The binder covers a patch of strands and flanking loops on an iron chaperone from an unclassified Macrococcus, including the loop at the end of the target chain. The binder is a nanobody (VHH) of 116 residues. All structures and binding outcomes here are computed predictions, and none comes from an assay.

Target sequence: MHKFDPFFDKLEDVNQLGKVQDLFEWVENTFPQLEREFKWNTPMYSDHGTFILGVSTAKAHISIAPENKTMERFKDKIEAAGYTQTAGLFKVKWKQEFDYNLLKEMIEYNIEDKKDVETFWRK

Starting binder: QVQLVESGGGLVQPGGRLRLSCAASGFTSEPQVTQWYRQSPGTERELVAAIARGGWLIDYGDSVKGRFTISRDNAKTTVYLEMNSLKPEDTATYYCSAFQGNDEYWGRGTQVTVSS

Predicted starting complex, target first:
């Protein structure tokens, strides 16, 4: 049983399910040290017990949440990639491609910046 | 001083509605996740609903799905629980809870009583 199965079960569109699964496979292949967390029916990844990345879905998009600090640091690159954003997340529409180079930079930044963080969330 | 203050509880008839508020103050930054729990005497606390900063995560307990809605006021650091189609089984003390880091903060609770 995959830890994220309850989340996958809510995605009835086969193309949306496939897109989300491709994202998670890429994350896990690229960063094998990340651990799956499933909290509040929502998939997340952690490193040494601290939050690195969260993923949720809406009707029109995937939401990717790397914490506000990372959003602020990568604000211009996220905009240049064509993604709308809030202070805490950016949105990848179902027909948009993931910018995997950008995702890699953001996750690498979080892993390094939080290497000494021992709490699940930043204080 | 960090505080969470619940309000909006009361006595309501079955089928009625209430809106609970959780006002947060004293936090150095907006809480990552704010939650509503409830507890009846002699039972364990149960999760009612949760909402993450920025709204990217929303979750509900199975017994309240479709009847309750969690939301937040972007301007006031307040989280709401809109409770519709209330049942006697919803009678409980409702607690607001929030995370900052590993620290979990709790309010003192507000009583909701659903009775004819």

Numbering runs sequentially along each chain and follows no antibody scheme. At the start, binder W56 in CDR2 lies against target T42, M44, F51, G54, A65 and L89, while side chains from all three CDRs gather around target W40. CDR1 and CDR3 also reach target T119 to W121.

Substitutions are always in the binder. Each candidate is built on and compared with the working design, the best so far, and only an improvement is carried forward.

## Candidate 1: L57R and G101L

The predicted effect of L57R with G101L is greatly reduced target engagement. Binder L57 in CDR2 packs against target W40 and T42, while G101 in CDR3 only grazes target T119, W121 and K123. The candidate has no reliable bound pose. A charge in place of a nonpolar contact could be responsible, as could bulk where glycine leaves room.

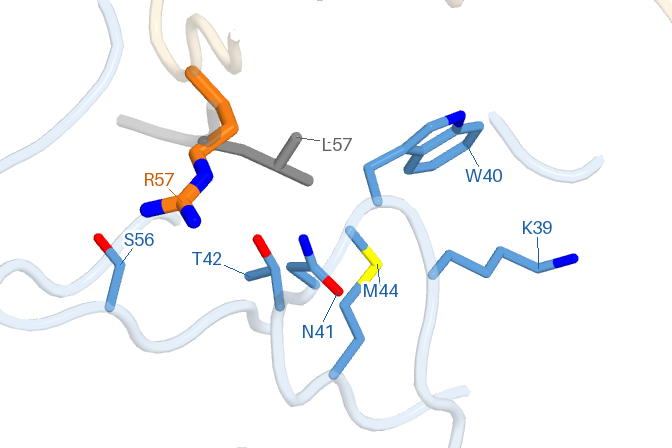
L57R near target W40, T42 and M44, with the old side chain gray, the new one orange and target residues blue. Each close-up shows one of several predicted models, with close polar atoms joined by dashes; the text counts only contacts that most of the models share.

## Candidate 2: L57G and F99H

With L57G and F99H, the nanobody is likely a far poorer binder than the working design. Both original side chains, L57 and CDR3's F99, rest against target W40. Glycine removes one, and histidine makes the other smaller and more polar. No dependable pose emerges, perhaps because the tryptophan loses nonpolar cover.

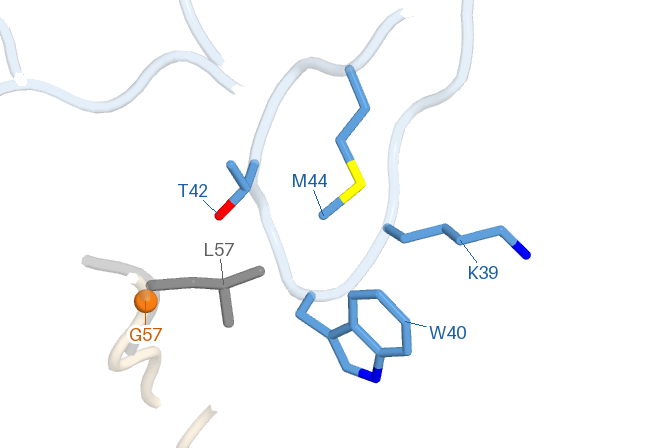
L57G beside target W40, T42 and M44.

## Candidate 3: S29T, L57I and D59Y

S29T, L57I and D59Y together leave predicted binding about unchanged. In CDR1, T29 brushes target K123 just as serine does. I57 loses leucine's steady contacts, and Y59 in CDR2 trades a hydrogen bond to target N41 for packing on W40 and N41. Binder L47 and I58 move onto W40 as Q35 stops packing there, and W56 gains a hydrogen bond to target S56. Gains and losses may cancel, and the working design stands.

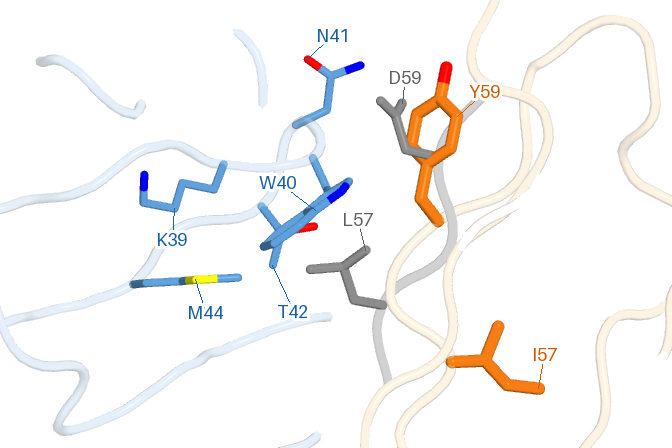
D59Y and L57I near target W40, N41 and T42.

## Candidate 4: L57M, D59G and G101E

Predicted affinity decreases following L57M, D59G and G101E. Methionine is a more flexible stand-in for the leucine on target W40 and T42, glycine removes the side chain bonded to target N41, and glutamate adds charge near the target's terminal loop. The model cannot place this candidate with confidence, so no single cause can be assigned.

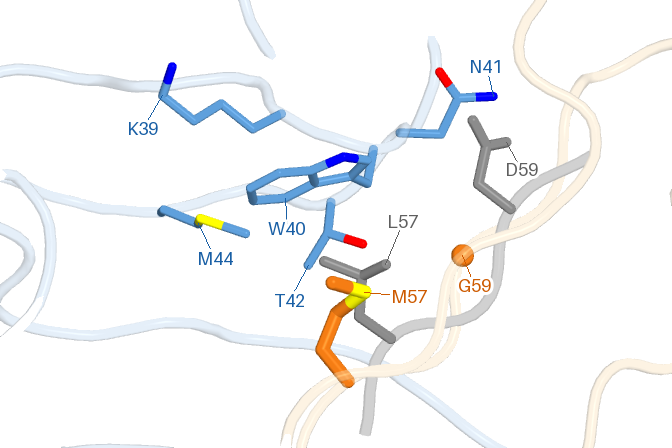
L57M and D59G near target W40, N41 and T42.

## Candidate 5: R53T

The computed call on R53T is neutral. Binder R53 in CDR2 makes only glancing contact with target N68, and threonine lightly touches N68 and G88. The long, charged arginine appears dispensable, but the exchange offers no gain and is not kept.

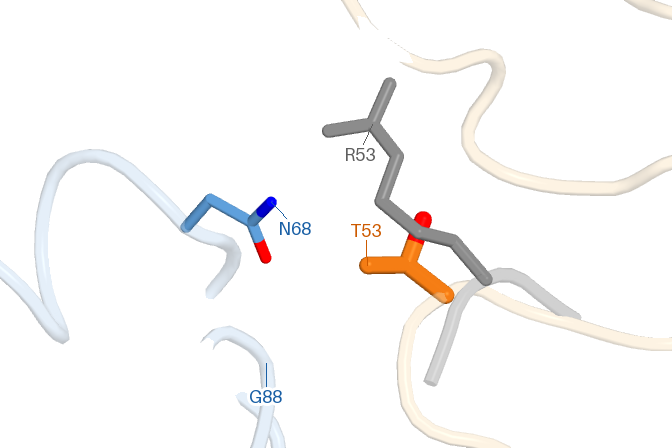
R53T with target N68 and G88.

## Candidate 6: W56G and F99H

W56G with F99H is predicted to diminish affinity sharply, and no credible complex forms. Glycine strips away the ring that spans the largely nonpolar surface around target M44, F51, A65 and L89, while histidine alters the ring against target W40. Losing W56 is a plausible cause, but F99H also appears in candidate 2, which fares similarly.

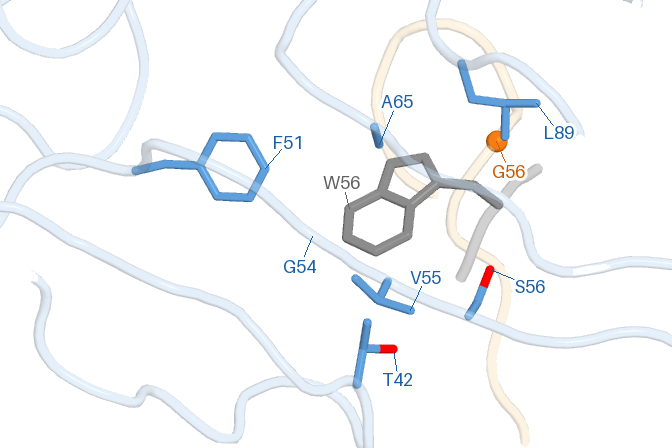
W56G over target T42, F51, A65 and L89.

## Candidate 7: R53S

R53S improves predicted target engagement and enters the working design. Serine, like arginine, only skims target N68, so the contacts do not explain the gain. Shortening the side chain is an incomplete explanation, since threonine is neutral. The still smaller, unbranched serine may fit this turn of CDR2 better.

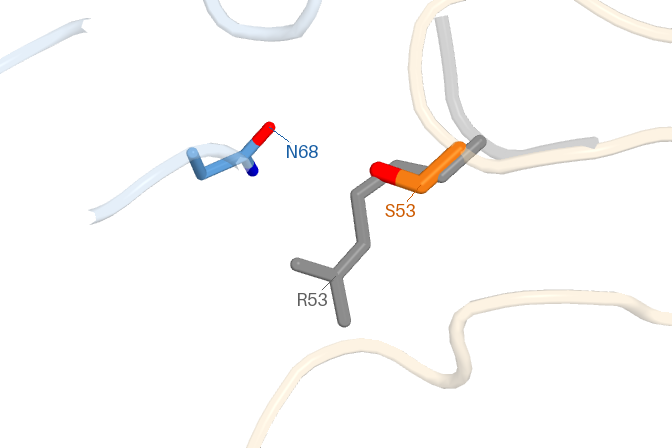
R53S next to target N68.

## Candidate 8: N102V

N102V likely makes a much poorer binder. Binder N102 in CDR3 packs on target T119 and forms a hydrogen bond to the backbone of F120. Valine keeps the packing but has no polar group to make the bond. As the only substitution here, it suggests that this exposed stretch of target backbone needs a polar partner.

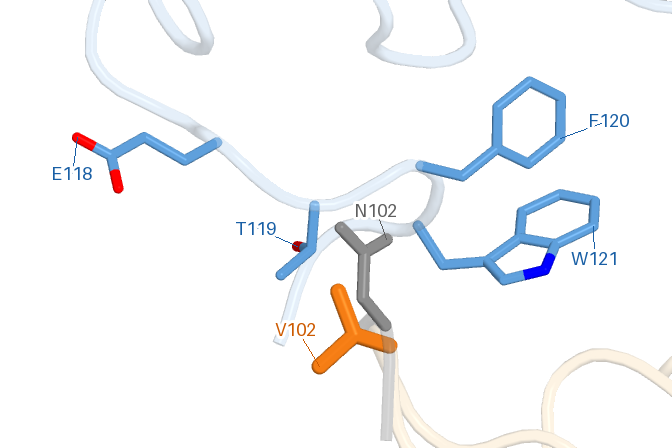
N102V beside target T119 and F120.

## Candidate 9: Q35L, D59G and N102D

Q35L, D59G and N102D bring an increase in predicted binding, and all three are carried forward. L35 in CDR1 gives up glutamine's hydrogen bond to target W40 but still packs on the ring. G59 loses aspartate's contacts with target W40 and N41. D102, similar in shape to asparagine, preserves both the T119 packing and the bond to the F120 backbone.

The surroundings shift too. Binder Y37 gains a hydrogen bond to W40 and L47 packs against it, while A50 and L57 leave it. Binder Q32 reaches target R122, and the W56 backbone loses a bond to target S56. A better seat for W40 may explain the gain, though no substitution is isolated.

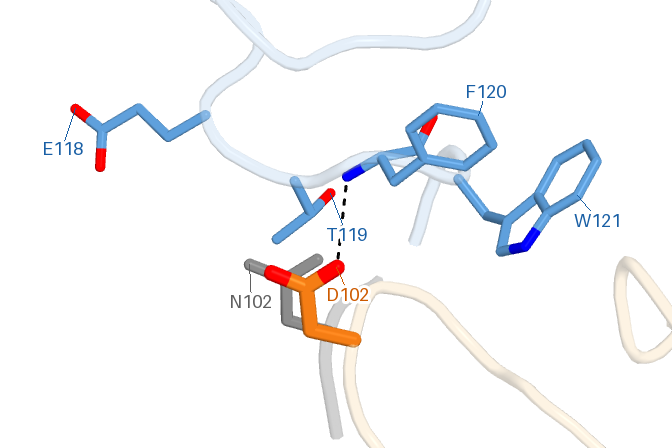
N102D beside target T119 and F120.

## Candidate 10: V33I and G59D

Following V33I and G59D, predicted affinity falls, and neither is kept. I33 in CDR1 packs on target W40 and W121 as valine does. D59 recovers its packing and its hydrogen bond to target N41, but the neighboring shifts of candidate 9 reverse, with binder Y37 and L47 leaving W40. This hints that aspartate at 59 favors the earlier arrangement, and shows that a regained hydrogen bond need not improve a design.

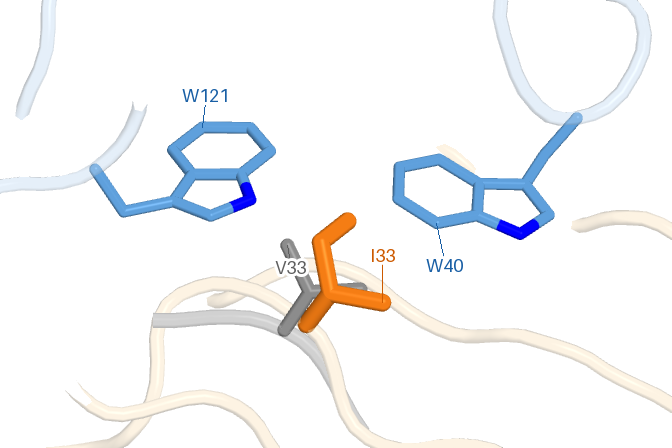
V33I with target W40 and W121.

## Candidate 11: S53G, G54E and I58M

The computed verdict on S53G, G54E and I58M, all in CDR2, is strongly unfavorable. In the working design, S53 now forms a hydrogen bond to target N68, and the backbone of binder G54 bonds to target T86 and G88. G53 has no steady contact, and E54 engages N68 in place of those backbone bonds. M58 still packs on target W40 and T42 but lacks isoleucine's backbone bond to T42. Binder Y37 also loses its bond to W40, and F99 leaves target W121. The close backbone fit of CDR2 seems to be disturbed.

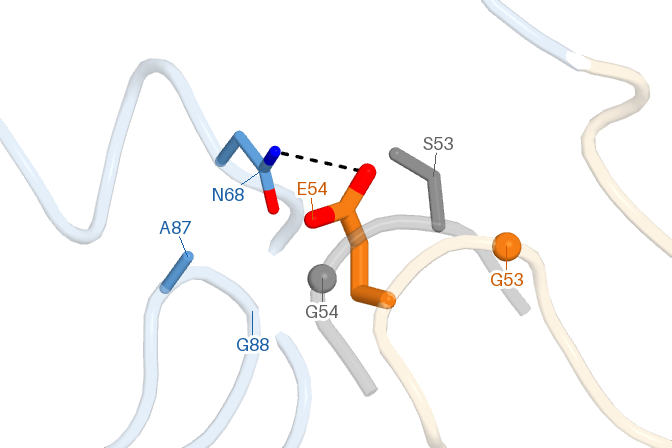
G54E and S53G near target N68, A87 and G88.

## Candidate 12: I58V and D102E

I58V with D102E is expected to weaken binding greatly, and the candidate has no trustworthy pose. Valine shortens the side chain lying on target W40 and T42. Glutamate keeps the charge at 102 but adds length, which could misalign the bond to the target's F120 backbone. Either conservative change might be responsible.

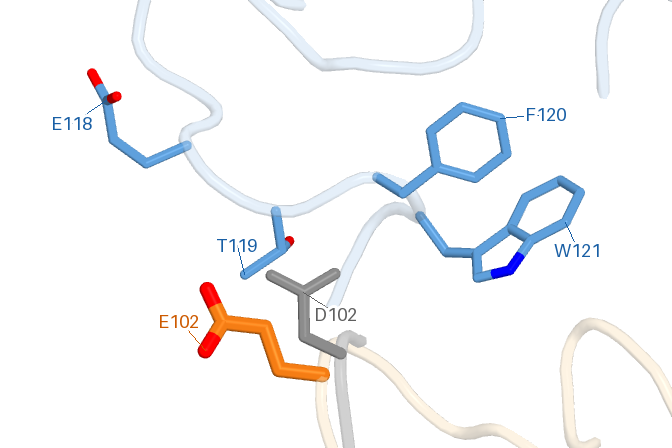
D102E near target T119, F120 and W121.

## Candidate 13: G55E

G55E alone greatly reduces predicted target engagement. Both glycine and glutamate at this CDR2 position hardly reach target L89, so the effect is probably indirect. Binder S53 loses its bond to target N68 and Y37 its bond to W40, although L57 and the W56 backbone gain contacts. Glycine may allow a loop shape that glutamate disfavors.

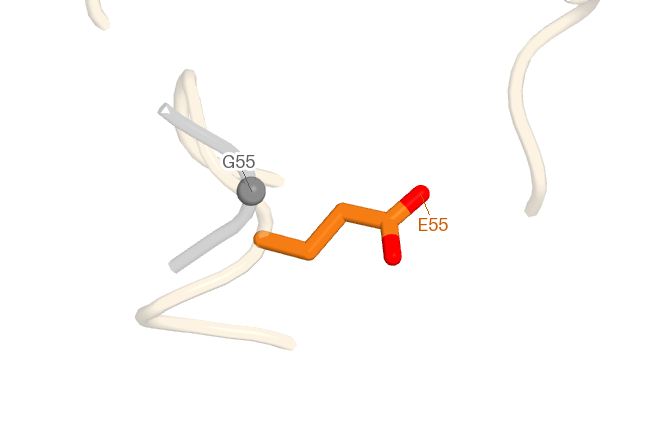
G55E, with no target residue close enough to be drawn.

## Candidate 14: S29R and I58V

S29R and I58V likely give a far weaker binder. R29 packs on target K123, which serine only grazes, bringing like charges together. V58 loses isoleucine's packing on target W40 and T42 and its backbone bond to T42. Binder L57 moves onto those residues, but binder G54 loses its bond to target G88, and Y37 its bond to W40. Both candidates containing I58V fare badly, which casts suspicion on it without isolating it.

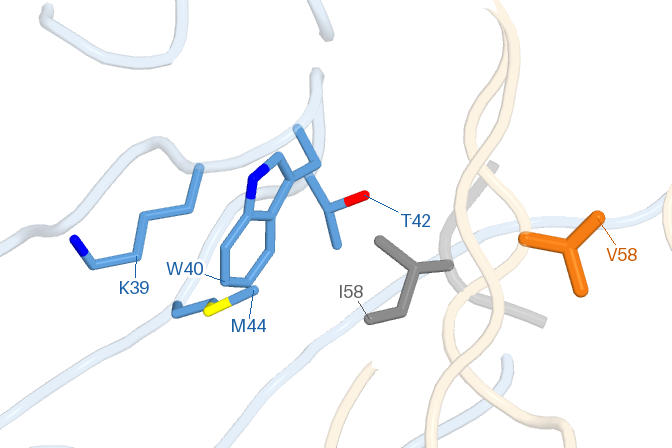
I58V near target W40, T42 and M44.

## Candidate 15: Q32A and V33I

Predicted binding rises with Q32A and V33I, and both join the working design. A32 keeps glutamine's contact with target W121 but drops R122, while the larger I33 still packs on W40 and W121. Binder W56 gains packing on target S56, and the G59 backbone bonds to target N41. In exchange, binder Y37 and I58 lose contacts with W40, and G101 loses a backbone bond to R122. The pair may fit the target's tryptophans more snugly. V33I also appears in candidate 10, so its value may depend on its neighbors.

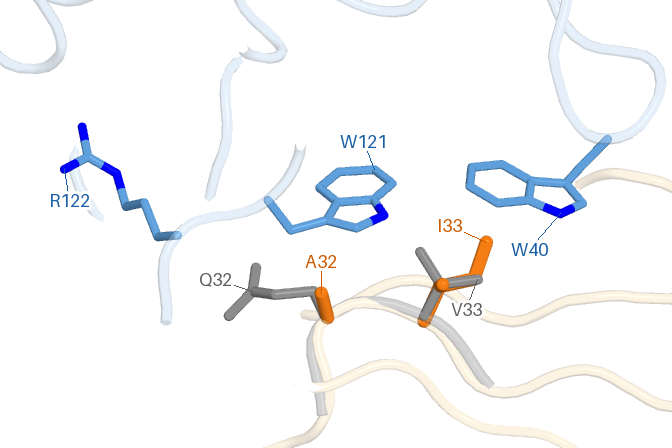
V33I and Q32A with target W40, W121 and R122.

## Candidate 16: I33L and G55S

Predicted affinity drops steeply after I33L and G55S, and no convincing pose remains. Leucine moves the branch point of the side chain touching target W40 and W121. Serine replaces the glycine near target L89, which could strain CDR2, as suspected for G55E. The two effects cannot be separated.

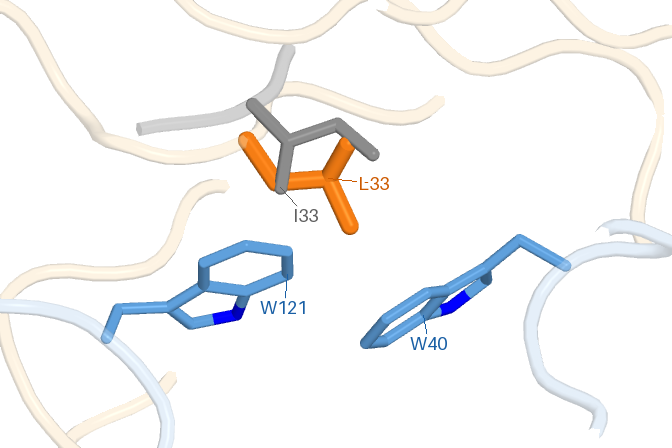
I33L with target W40 and W121.

## Candidate 17: L35F

L35F is computed to be strongly unfavorable. Phenylalanine packs on target W40, as leucine does, but the backbone bond from binder G59 to target N41 disappears. The larger, rigid ring probably crowds W40 and shifts that target loop.

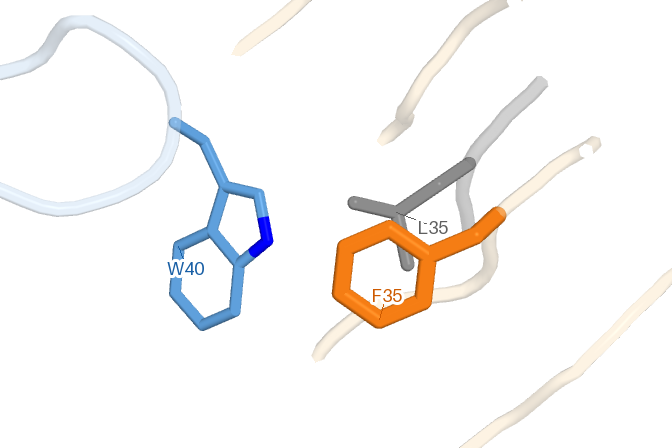
L35F against target W40.

## Candidate 18: G59S and F99T

G59S with F99T appears, in the model, to diminish affinity greatly. The G59 backbone bonds to target N41 and the W40 backbone, whereas S59 offers only a side-chain bond to the latter. F99 packs on target W40 and W121, but T99 merely brushes W121. CDR2 also shifts: W56 leaves target T42 for G88 and W121, and binder S53 and G54 lose bonds to target N68 and T86. Either the lost ring or the altered backbone contact could unseat the binder.

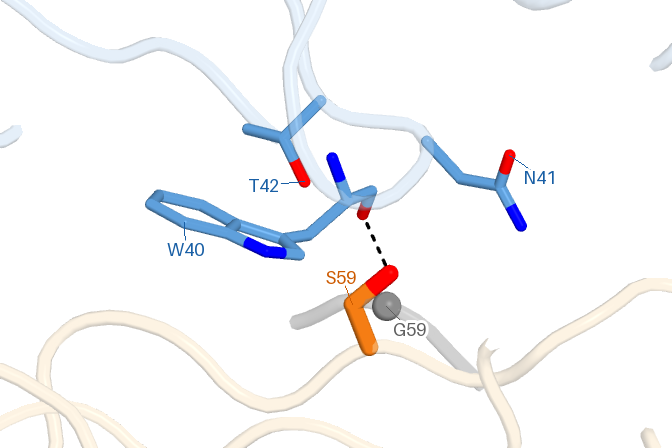
G59S near target W40, N41 and T42.

## What the predictions favor

The best design overall is candidate 15, which carries Q32A, V33I, Q35L, R53S, D59G and N102D. It has a confidently modelled interface and is predicted to bind far better than the starting nanobody.

Final binder: QVQLVESGGGLVQPGGRLRLSCAASGFTSEPAITLWYRQSPGTERELVAAIASGGWLIGYGDSVKGRFTISRDNAKTTVYLEMNSLKPEDTATYYCSAFQGDDEYWGRGTQVTVSS

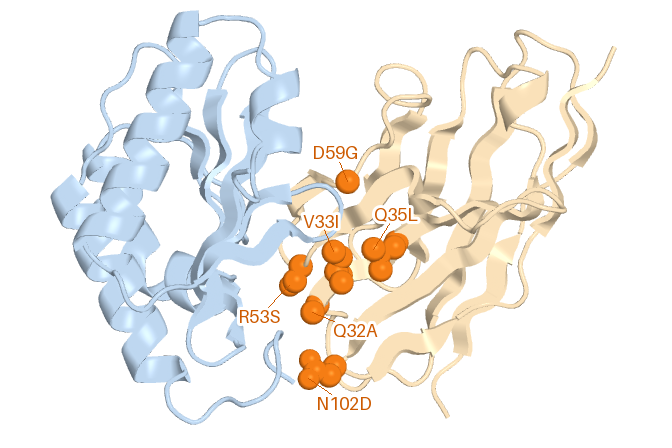
The whole final complex, with the target pale blue, the binder pale orange and side chains that differ from the start as orange spheres.

The predictions favor well-fitted nonpolar side chains around target W40 and W121. Binder I33 and F99 touch both, L35 and framework L47 pack on W40, and A32 meets W121. Binder W56 supplies a broad aromatic contact across the target's strands, with I58 against target T42.

Polar contacts surround this core. A small serine at binder 53 bonds to target N68, and glycines at 54 and 59 make backbone bonds to target T86 and G88, and to W40 and N41, respectively. Position 102 suits a short polar residue, aspartate or asparagine, facing the target's F120 backbone. Framework D62 forms a salt bridge with target K10, though no candidate tests it.

The clearest things to avoid, each from a single substitution, are phenylalanine at binder 35, glutamate at 55 and valine at 102. Combined substitutions also argue, less directly, against replacing W56, F99 or the CDR2 glycines, and against shortening I58.